The target was a DUF2218 domain-containing protein from Rhodobacterales.

Target sequence: MKKTGKAKMLVANPSQDDTSRTETKFRSVRAAGYLATMANHFSRKIEVTEVEGALHLQFICGLAVLRVSENTLHIRIEGPSKEEMQQTCQVVESHLLRFAFREEPEPPVWCDL

Starting nanobody, numbered sequentially along the chain: EVQLLESGGGEVQPGGSLRLSCAASGFLFGFFDMSWYRQAPGKQREWVSTITDDGDTKYAESVKGRFTISRDNAKNTLYLQMSSLRAEDTAVYYCATKVLKYEGGRFKEIEYWGQGTLVTVKP

This is the structural model for those sequences.
Amino acid sequence: MKKTGKAKMLVANPSQDDTSRTETKFRSVRAAGYLATMANHFSRKIEVTEVEGALHLQFICGLAVLRVSENTLHIRIEGPSKEEMQQTCQVVESHLLRFAFREEPEPPVWCDL
Amino acid sequence: EVQLLESGGGEVQPGGSLRLSCAASGFLFGFFDMSWYRQAPGKQREWVSTITDDGDTKYAESVKGRFTISRDNAKNTLYLQMSSLRAEDTAVYYCATKVLKYEGGRFKEIEYWGQGTLVTVKP
């Protein structure tokens, strides 16, 4: 199911009410390392691009946008429904916690937008 | 909702073979590690095998060389091919995974289990 046009399924829909969005932050001096690990891991499975300093992970059911600033990994996730957004969150958070396991991280808190 | 459903259990002669299946839904199956566990009557649940989202496999020593774990991500299905079955393999077999569940504004890791499928190796 890999398509170069999959990033477009979340582009410019006429209704903002149909798109579910959430975001979180993960504070770590290793944030840039985790971003790189995420990019490498997911590039084998989905479309991964960099746009204006942010990593875009295009899942079948949602889009994750990741950026590092000052030892903080910023993650925004959106999907066409709350369920699909949450399934995308599940993948992204579970992999982040796996990669950061040596820090024994607390699960991040998400803020729905 | 995460759902896991095992099938393929039954009775088999010693030395026989069975293939178990686990149908998965409610999460992006191809991005999660999947495991088989088993529980014989009166015993603690024991880990049998794990396959990662990248396809790497690990086995308990007691089944190594006899059992093969595999997955088909297009079908959202986990498999366990069992061969050279022995009486001590008699157990209820469960597939399991850890997936995040949304609760009260945050995600919490939950271990999900199927209902199990019974494998009986005849004496």

All structures and changes in binding described here were computed, not measured.

## Mutant 1: F31L, F32Y, D53Y

The binder's F31 sat against target residues F42, K45, I46, F59 and V91, and its F32 against Q90 and V91. Its D53 hydrogen-bonded to the target's H41, H95 and K45 and formed salt bridges with K45 and R98.

Replacing all three ranked far worse. No reliable pose emerged, but a smaller hydrophobic side chain and a lost negative charge were both plausible causes.

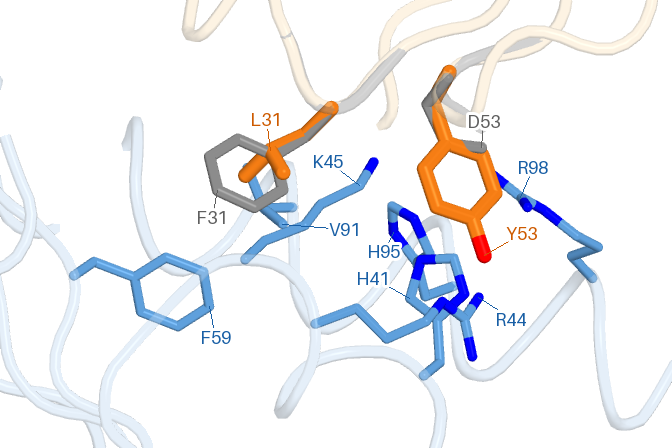
F31L and D53Y overlaid on the earlier pose near target K45, F59 and R98, with old side chains gray, new ones orange and target residues blue. In every panel, a dashed line is a polar contact in that particular model; the text follows the consensus of the predictions, so the two can differ.

## Mutant 2: G30V, D33Q

In CDR1, the backbone of G30 hydrogen-bonded to target K45, while D33 grazed target R98. The pair of edits was predicted to be highly damaging. V30 lost the hydrogen bond, Q33 found no lasting partner, and F31 left target I46. Glycine may have allowed a backbone shape that valine resists.

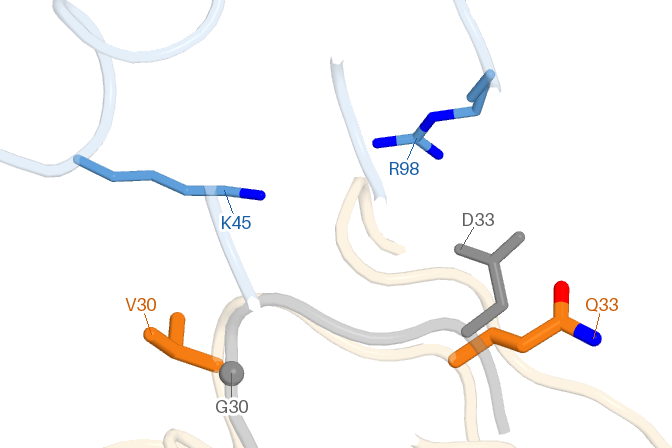
G30V and D33Q beside target K45 and R98.

## Mutant 3: L28I

The binder's L28 rested on target C61, Q87 and V91. With isoleucine there, the nanobody was predicted to bind much more weakly. I28 kept the same partners, but F31 traded target I46 for H95, suggesting that branching nearer the backbone nudged the loop.

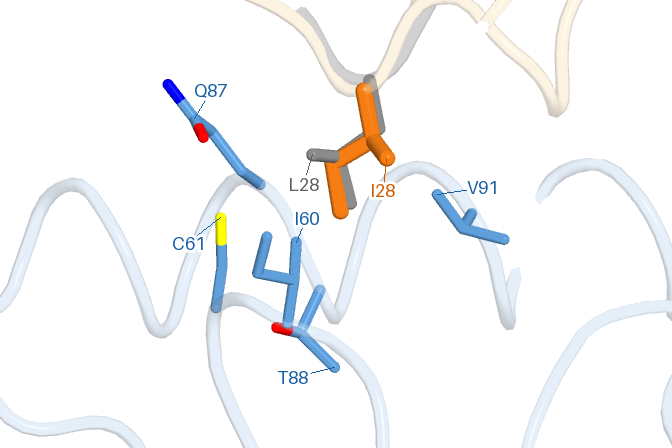
L28I among target C61, Q87 and V91.

## Mutant 4: I110V

This edit trimmed a CDR3 residue that had no persistent contact with the target. The mutant ranked better and became the best design so far. V110 made no lasting contact either, so the interface did not explain the gain.

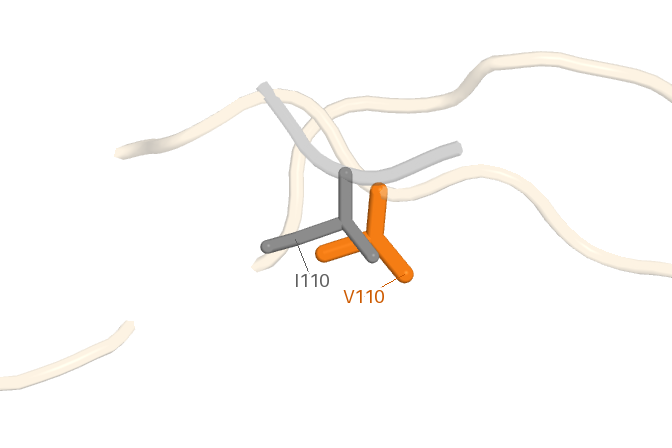
I110V, with no target residue near enough to show.

## Mutant 5: G105L, E109R

In CDR3, G105 brushed target W110, and E109 had no regular partner. Together, the edits were predicted to impair binding severely. The complex could not be modelled with confidence, leaving it unclear whether the added bulk, the charge reversal or their combination was responsible.

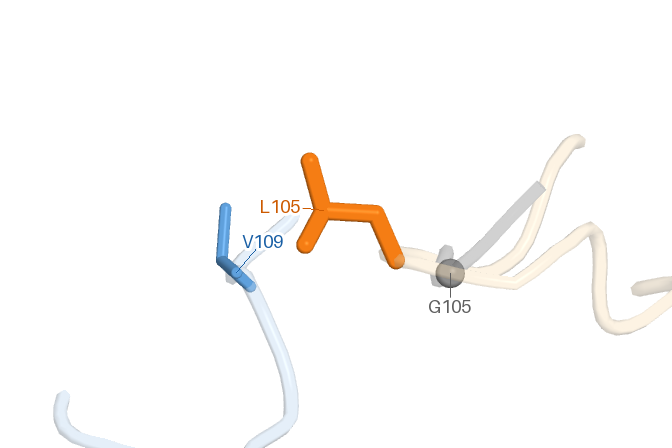
G105L beside target V109.

## Mutant 6: L100V

The binder's L100 lay across Q90, E93 and S94 on a target helix, with its backbone hydrogen-bonded to Q90. Valine ranked far worse. There was no dependable pose to inspect, but the shorter, beta-branched side chain may have fitted this helical surface poorly.

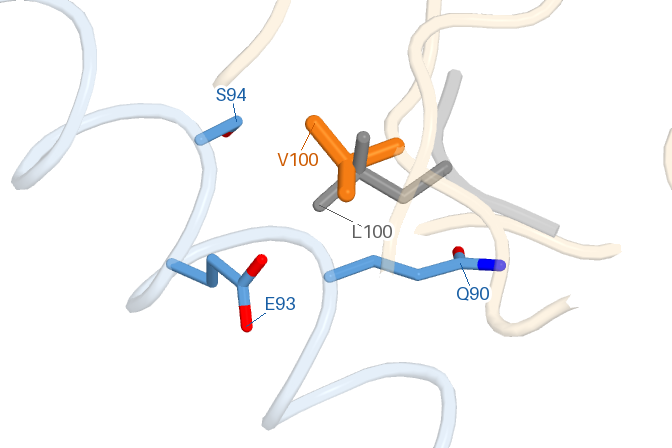
L100V near target Q90, E93 and S94.

## Mutant 7: Y102K, G105L

The binder's Y102 leaned on target Q86, while G105 only skimmed target W110. These edits were predicted to improve binding, and both joined I110V in the best design so far.

K102 kept the Q86 contact and added a salt bridge to target D112. L105 packed against target V109 and formed a backbone-to-backbone hydrogen bond with W110. Either gain could have mattered, and mutant 5 now looked more like a problem with E109R or that particular pairing.

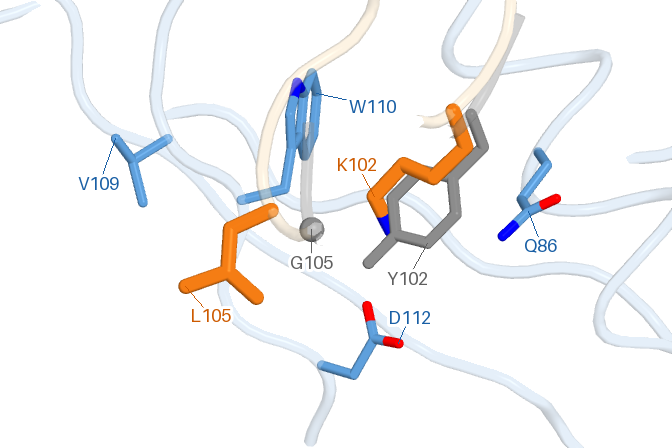
Y102K and G105L with target Q86, V109, W110 and D112.

## Mutant 8: F32H, K102N

The binder's F32 covered target Q90 and V91, and K102 reached target Q86 and D112. This mutant ranked far below the best design so far. H32 scarcely reached V91, N102 kept Q86 but lost the salt bridge, and L105 slipped off target V109. Losing both hydrophobic packing and a charge pair probably outweighed a new salt bridge between binder D33 and target R98.

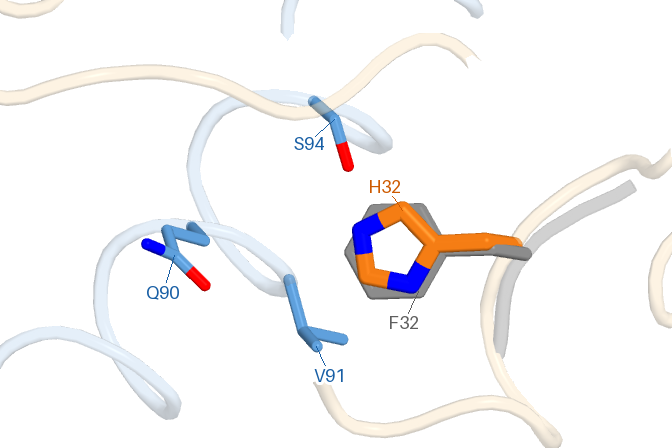
F32H near target Q90, V91 and S94.

## Mutant 9: F31I

The ring of binder F31 occupied the largely hydrophobic patch around target F42, I46, F59 and V91. This single edit was predicted to be very damaging. No convincing pose remained, which suggested that the patch needed phenylalanine's size or flat shape as well as its hydrophobicity.

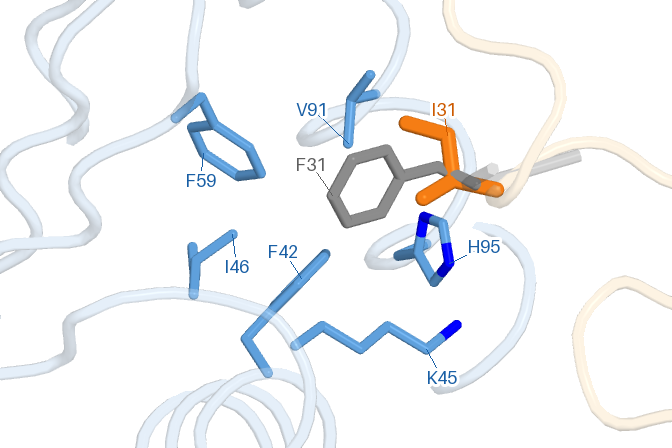
F31I with target F42, I46, F59 and V91.

## Mutant 10: F27V, F31D, R106L

F31 filled that same patch, while binder F27 lightly touched target Q87 and Q90. Binder R106 hydrogen-bonded to the backbone of target P107 and lay against V109.

The mutant was predicted to bind far more weakly, and its placement was uncertain. Burying aspartate among hydrophobic residues would be costly, although the other edits could have contributed.

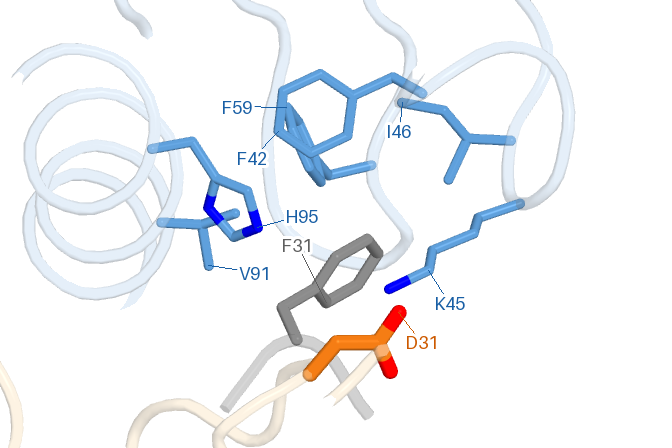
F31D overlaid on the earlier pose, among target F42, I46, F59 and V91.

## Mutant 11: F31W, D33E, D53Y

These edits enlarged the binder's ring in the hydrophobic patch, lengthened an acid that grazed target R98, and removed the acid paired with target K45 and R98. The combination ranked far worse. Without a trustworthy pose the cause stayed open, though crowding by tryptophan and loss of the salt bridges were reasonable suspects.

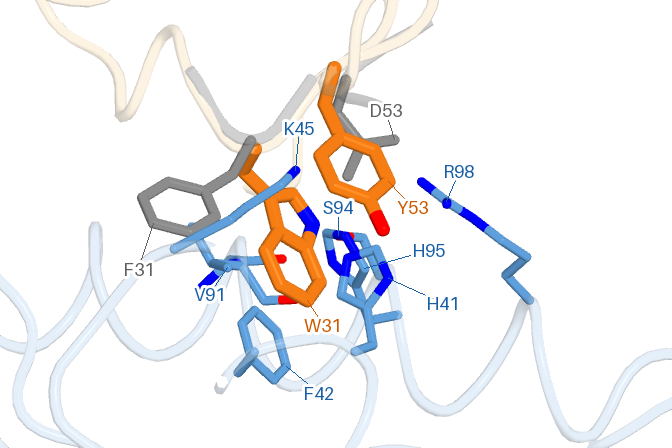
F31W and D53Y overlaid on the earlier pose, near target F42, K45, H95 and R98.

## Mutant 12: F32Y, D53E

Binder F32 touched target Q90 and V91, and D53 engaged the target's H41, K45, H95 and R98. The edits were predicted to be tolerated, ranking about the same, and were not carried forward.

E53 preserved the polar network and added packing, as a longer acid might. However, both Y32 and binder V99 lost contact with target Q90, and K102 lost its salt bridge. Gains and losses may have cancelled.

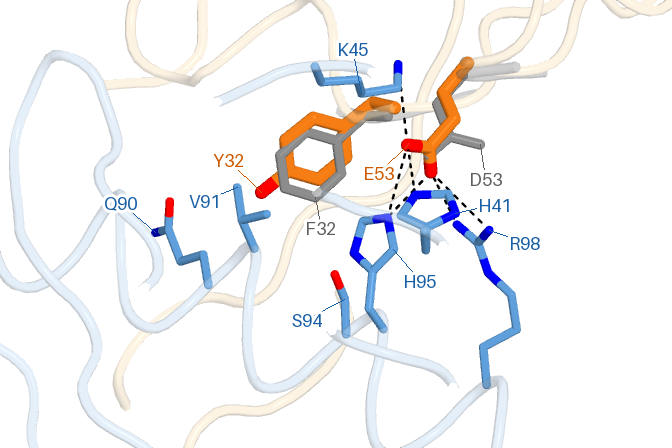
D53E and F32Y with target H41, K45, V91, H95 and R98.

## Mutant 13: F27Y, D53H, F107N

Binder F27 skimmed target Q87 and Q90, and D53 paired with target K45 and R98. F107 spread across target Q86, C89, Q90, E93 and W110.

The three edits were predicted to impair binding. Y27 remained peripheral, while H53 hydrogen-bonded to R98 but formed no salt bridges. N107 hydrogen-bonded to Q86 and E93 but packed only against E93. The new polar contacts apparently could not replace a charge and a broad ring.

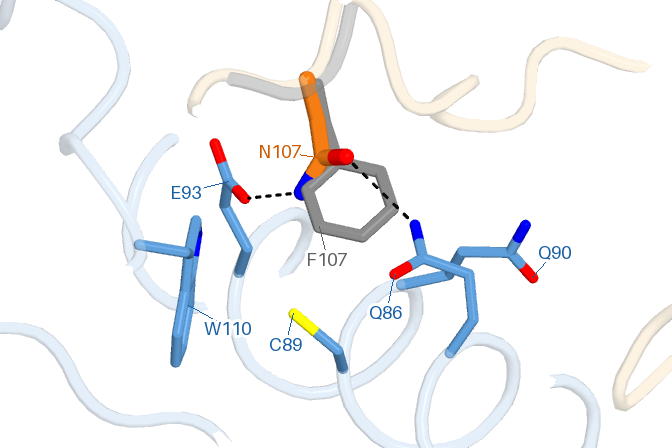
F107N among target Q86, C89, Q90, E93 and W110.

## Mutant 14: L100P, K102Y, L105G

In CDR3, L100 contacted target Q90, E93 and S94, K102 reached target Q86 and D112, and L105 held target V109 and W110. Introducing proline and reverting the other two ranked worse.

P100 kept the hydrogen bond to Q90 but lost E93. The D112 salt bridge and W110 backbone bond also disappeared, so the decline could not be assigned to proline alone.

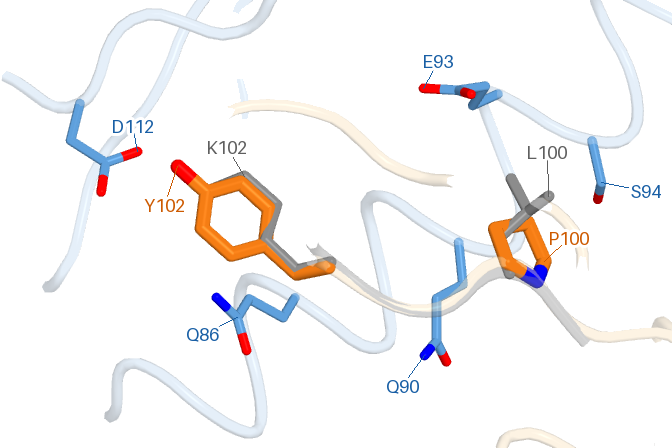
L100P and K102Y near target Q86, Q90, E93 and D112.

## Mutant 15: D53E, K58N, E111Q

Binder D53 sat among target H41, K45, H95 and R98, whereas K58 and E111 had no stable target contacts. This set was predicted to be advantageous and became the best design so far.

E53 retained the salt bridges and histidine hydrogen bonds, lost the backbone bond to K45, and added packing on K45 and H95. N58 and Q111 stayed unengaged. Glutamate's reach may have helped, but D53E was never tried alone and had brought no net gain alongside F32Y.

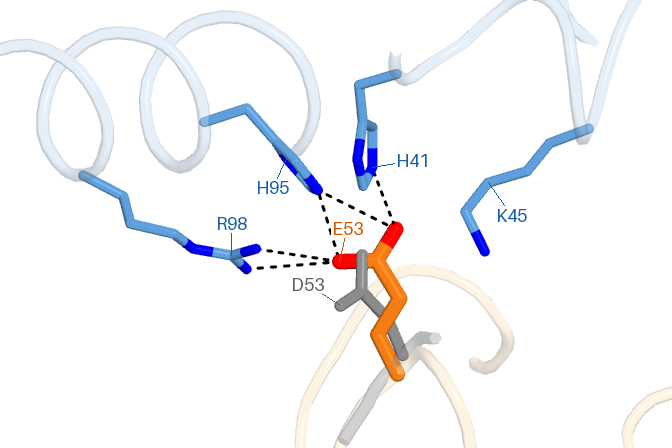
D53E with target H41, K45, H95 and R98.

## Mutant 16: F32H, L105G

Binder F32 lay on target Q90 and V91, while L105 engaged target V109 and W110. Predicted binding was much weaker after these edits. H32 and G105 kept only glancing contacts, and F31 shifted from target I46 to H95. Poorer packing in both CDR1 and CDR3 was the likely cause.

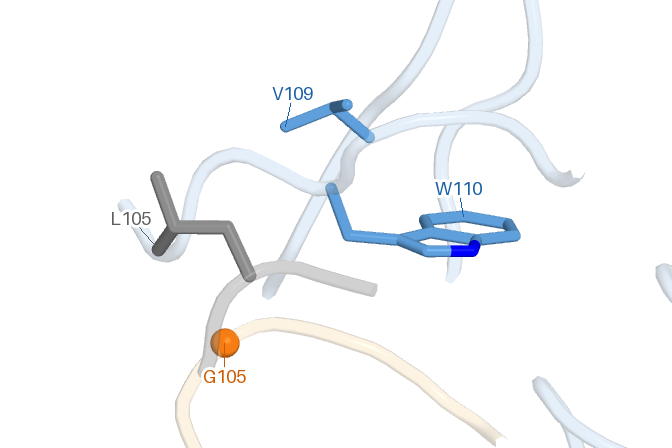
L105G beside target V109 and W110.

## What the predictions favored

The best design overall was mutant 15, which carried D53E, K58N, Y102K, G105L, I110V and E111Q. It ranked far better than the start, with a confidently predicted interface.

Final sequence: EVQLLESGGGEVQPGGSLRLSCAASGFLFGFFDMSWYRQAPGKQREWVSTITEDGDTNYAESVKGRFTISRDNAKNTLYLQMSSLRAEDTAVYYCATKVLKKEGLRFKEVQYWGQGTLVTVKP

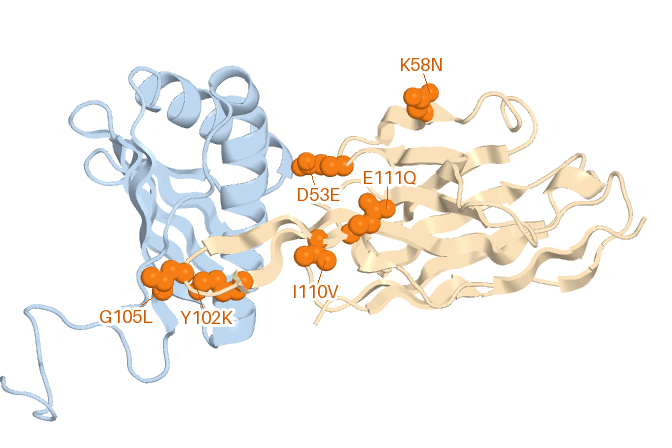
The final complex, with the target pale blue, the binder pale orange and side chains that differ from the start as orange spheres.

In CDR1, the predictions favored closely fitting hydrophobic side chains around target V91: leucine at 28 and phenylalanine at 31. Position 32 suited phenylalanine, with tyrosine tolerated alongside D53E. In CDR2, they favored aspartate or glutamate at 53, facing the target's H41, K45, H95 and R98.

In CDR3, they favored L100 and an aromatic F107 against the target helix bearing Q90 and E93. A positive K102 and a hydrophobic L105, introduced together, extended the interface along the target loop from V109 to D112, where binder R106 also made contact.

The clearest edits to avoid were L28I, F31I and L100V, each a seemingly mild move to a beta-branched side chain that was predicted to be highly damaging alone. Mutants that removed the acid at 53, put histidine at 32 or replaced G30 also ranked worse, though always in combination with other edits.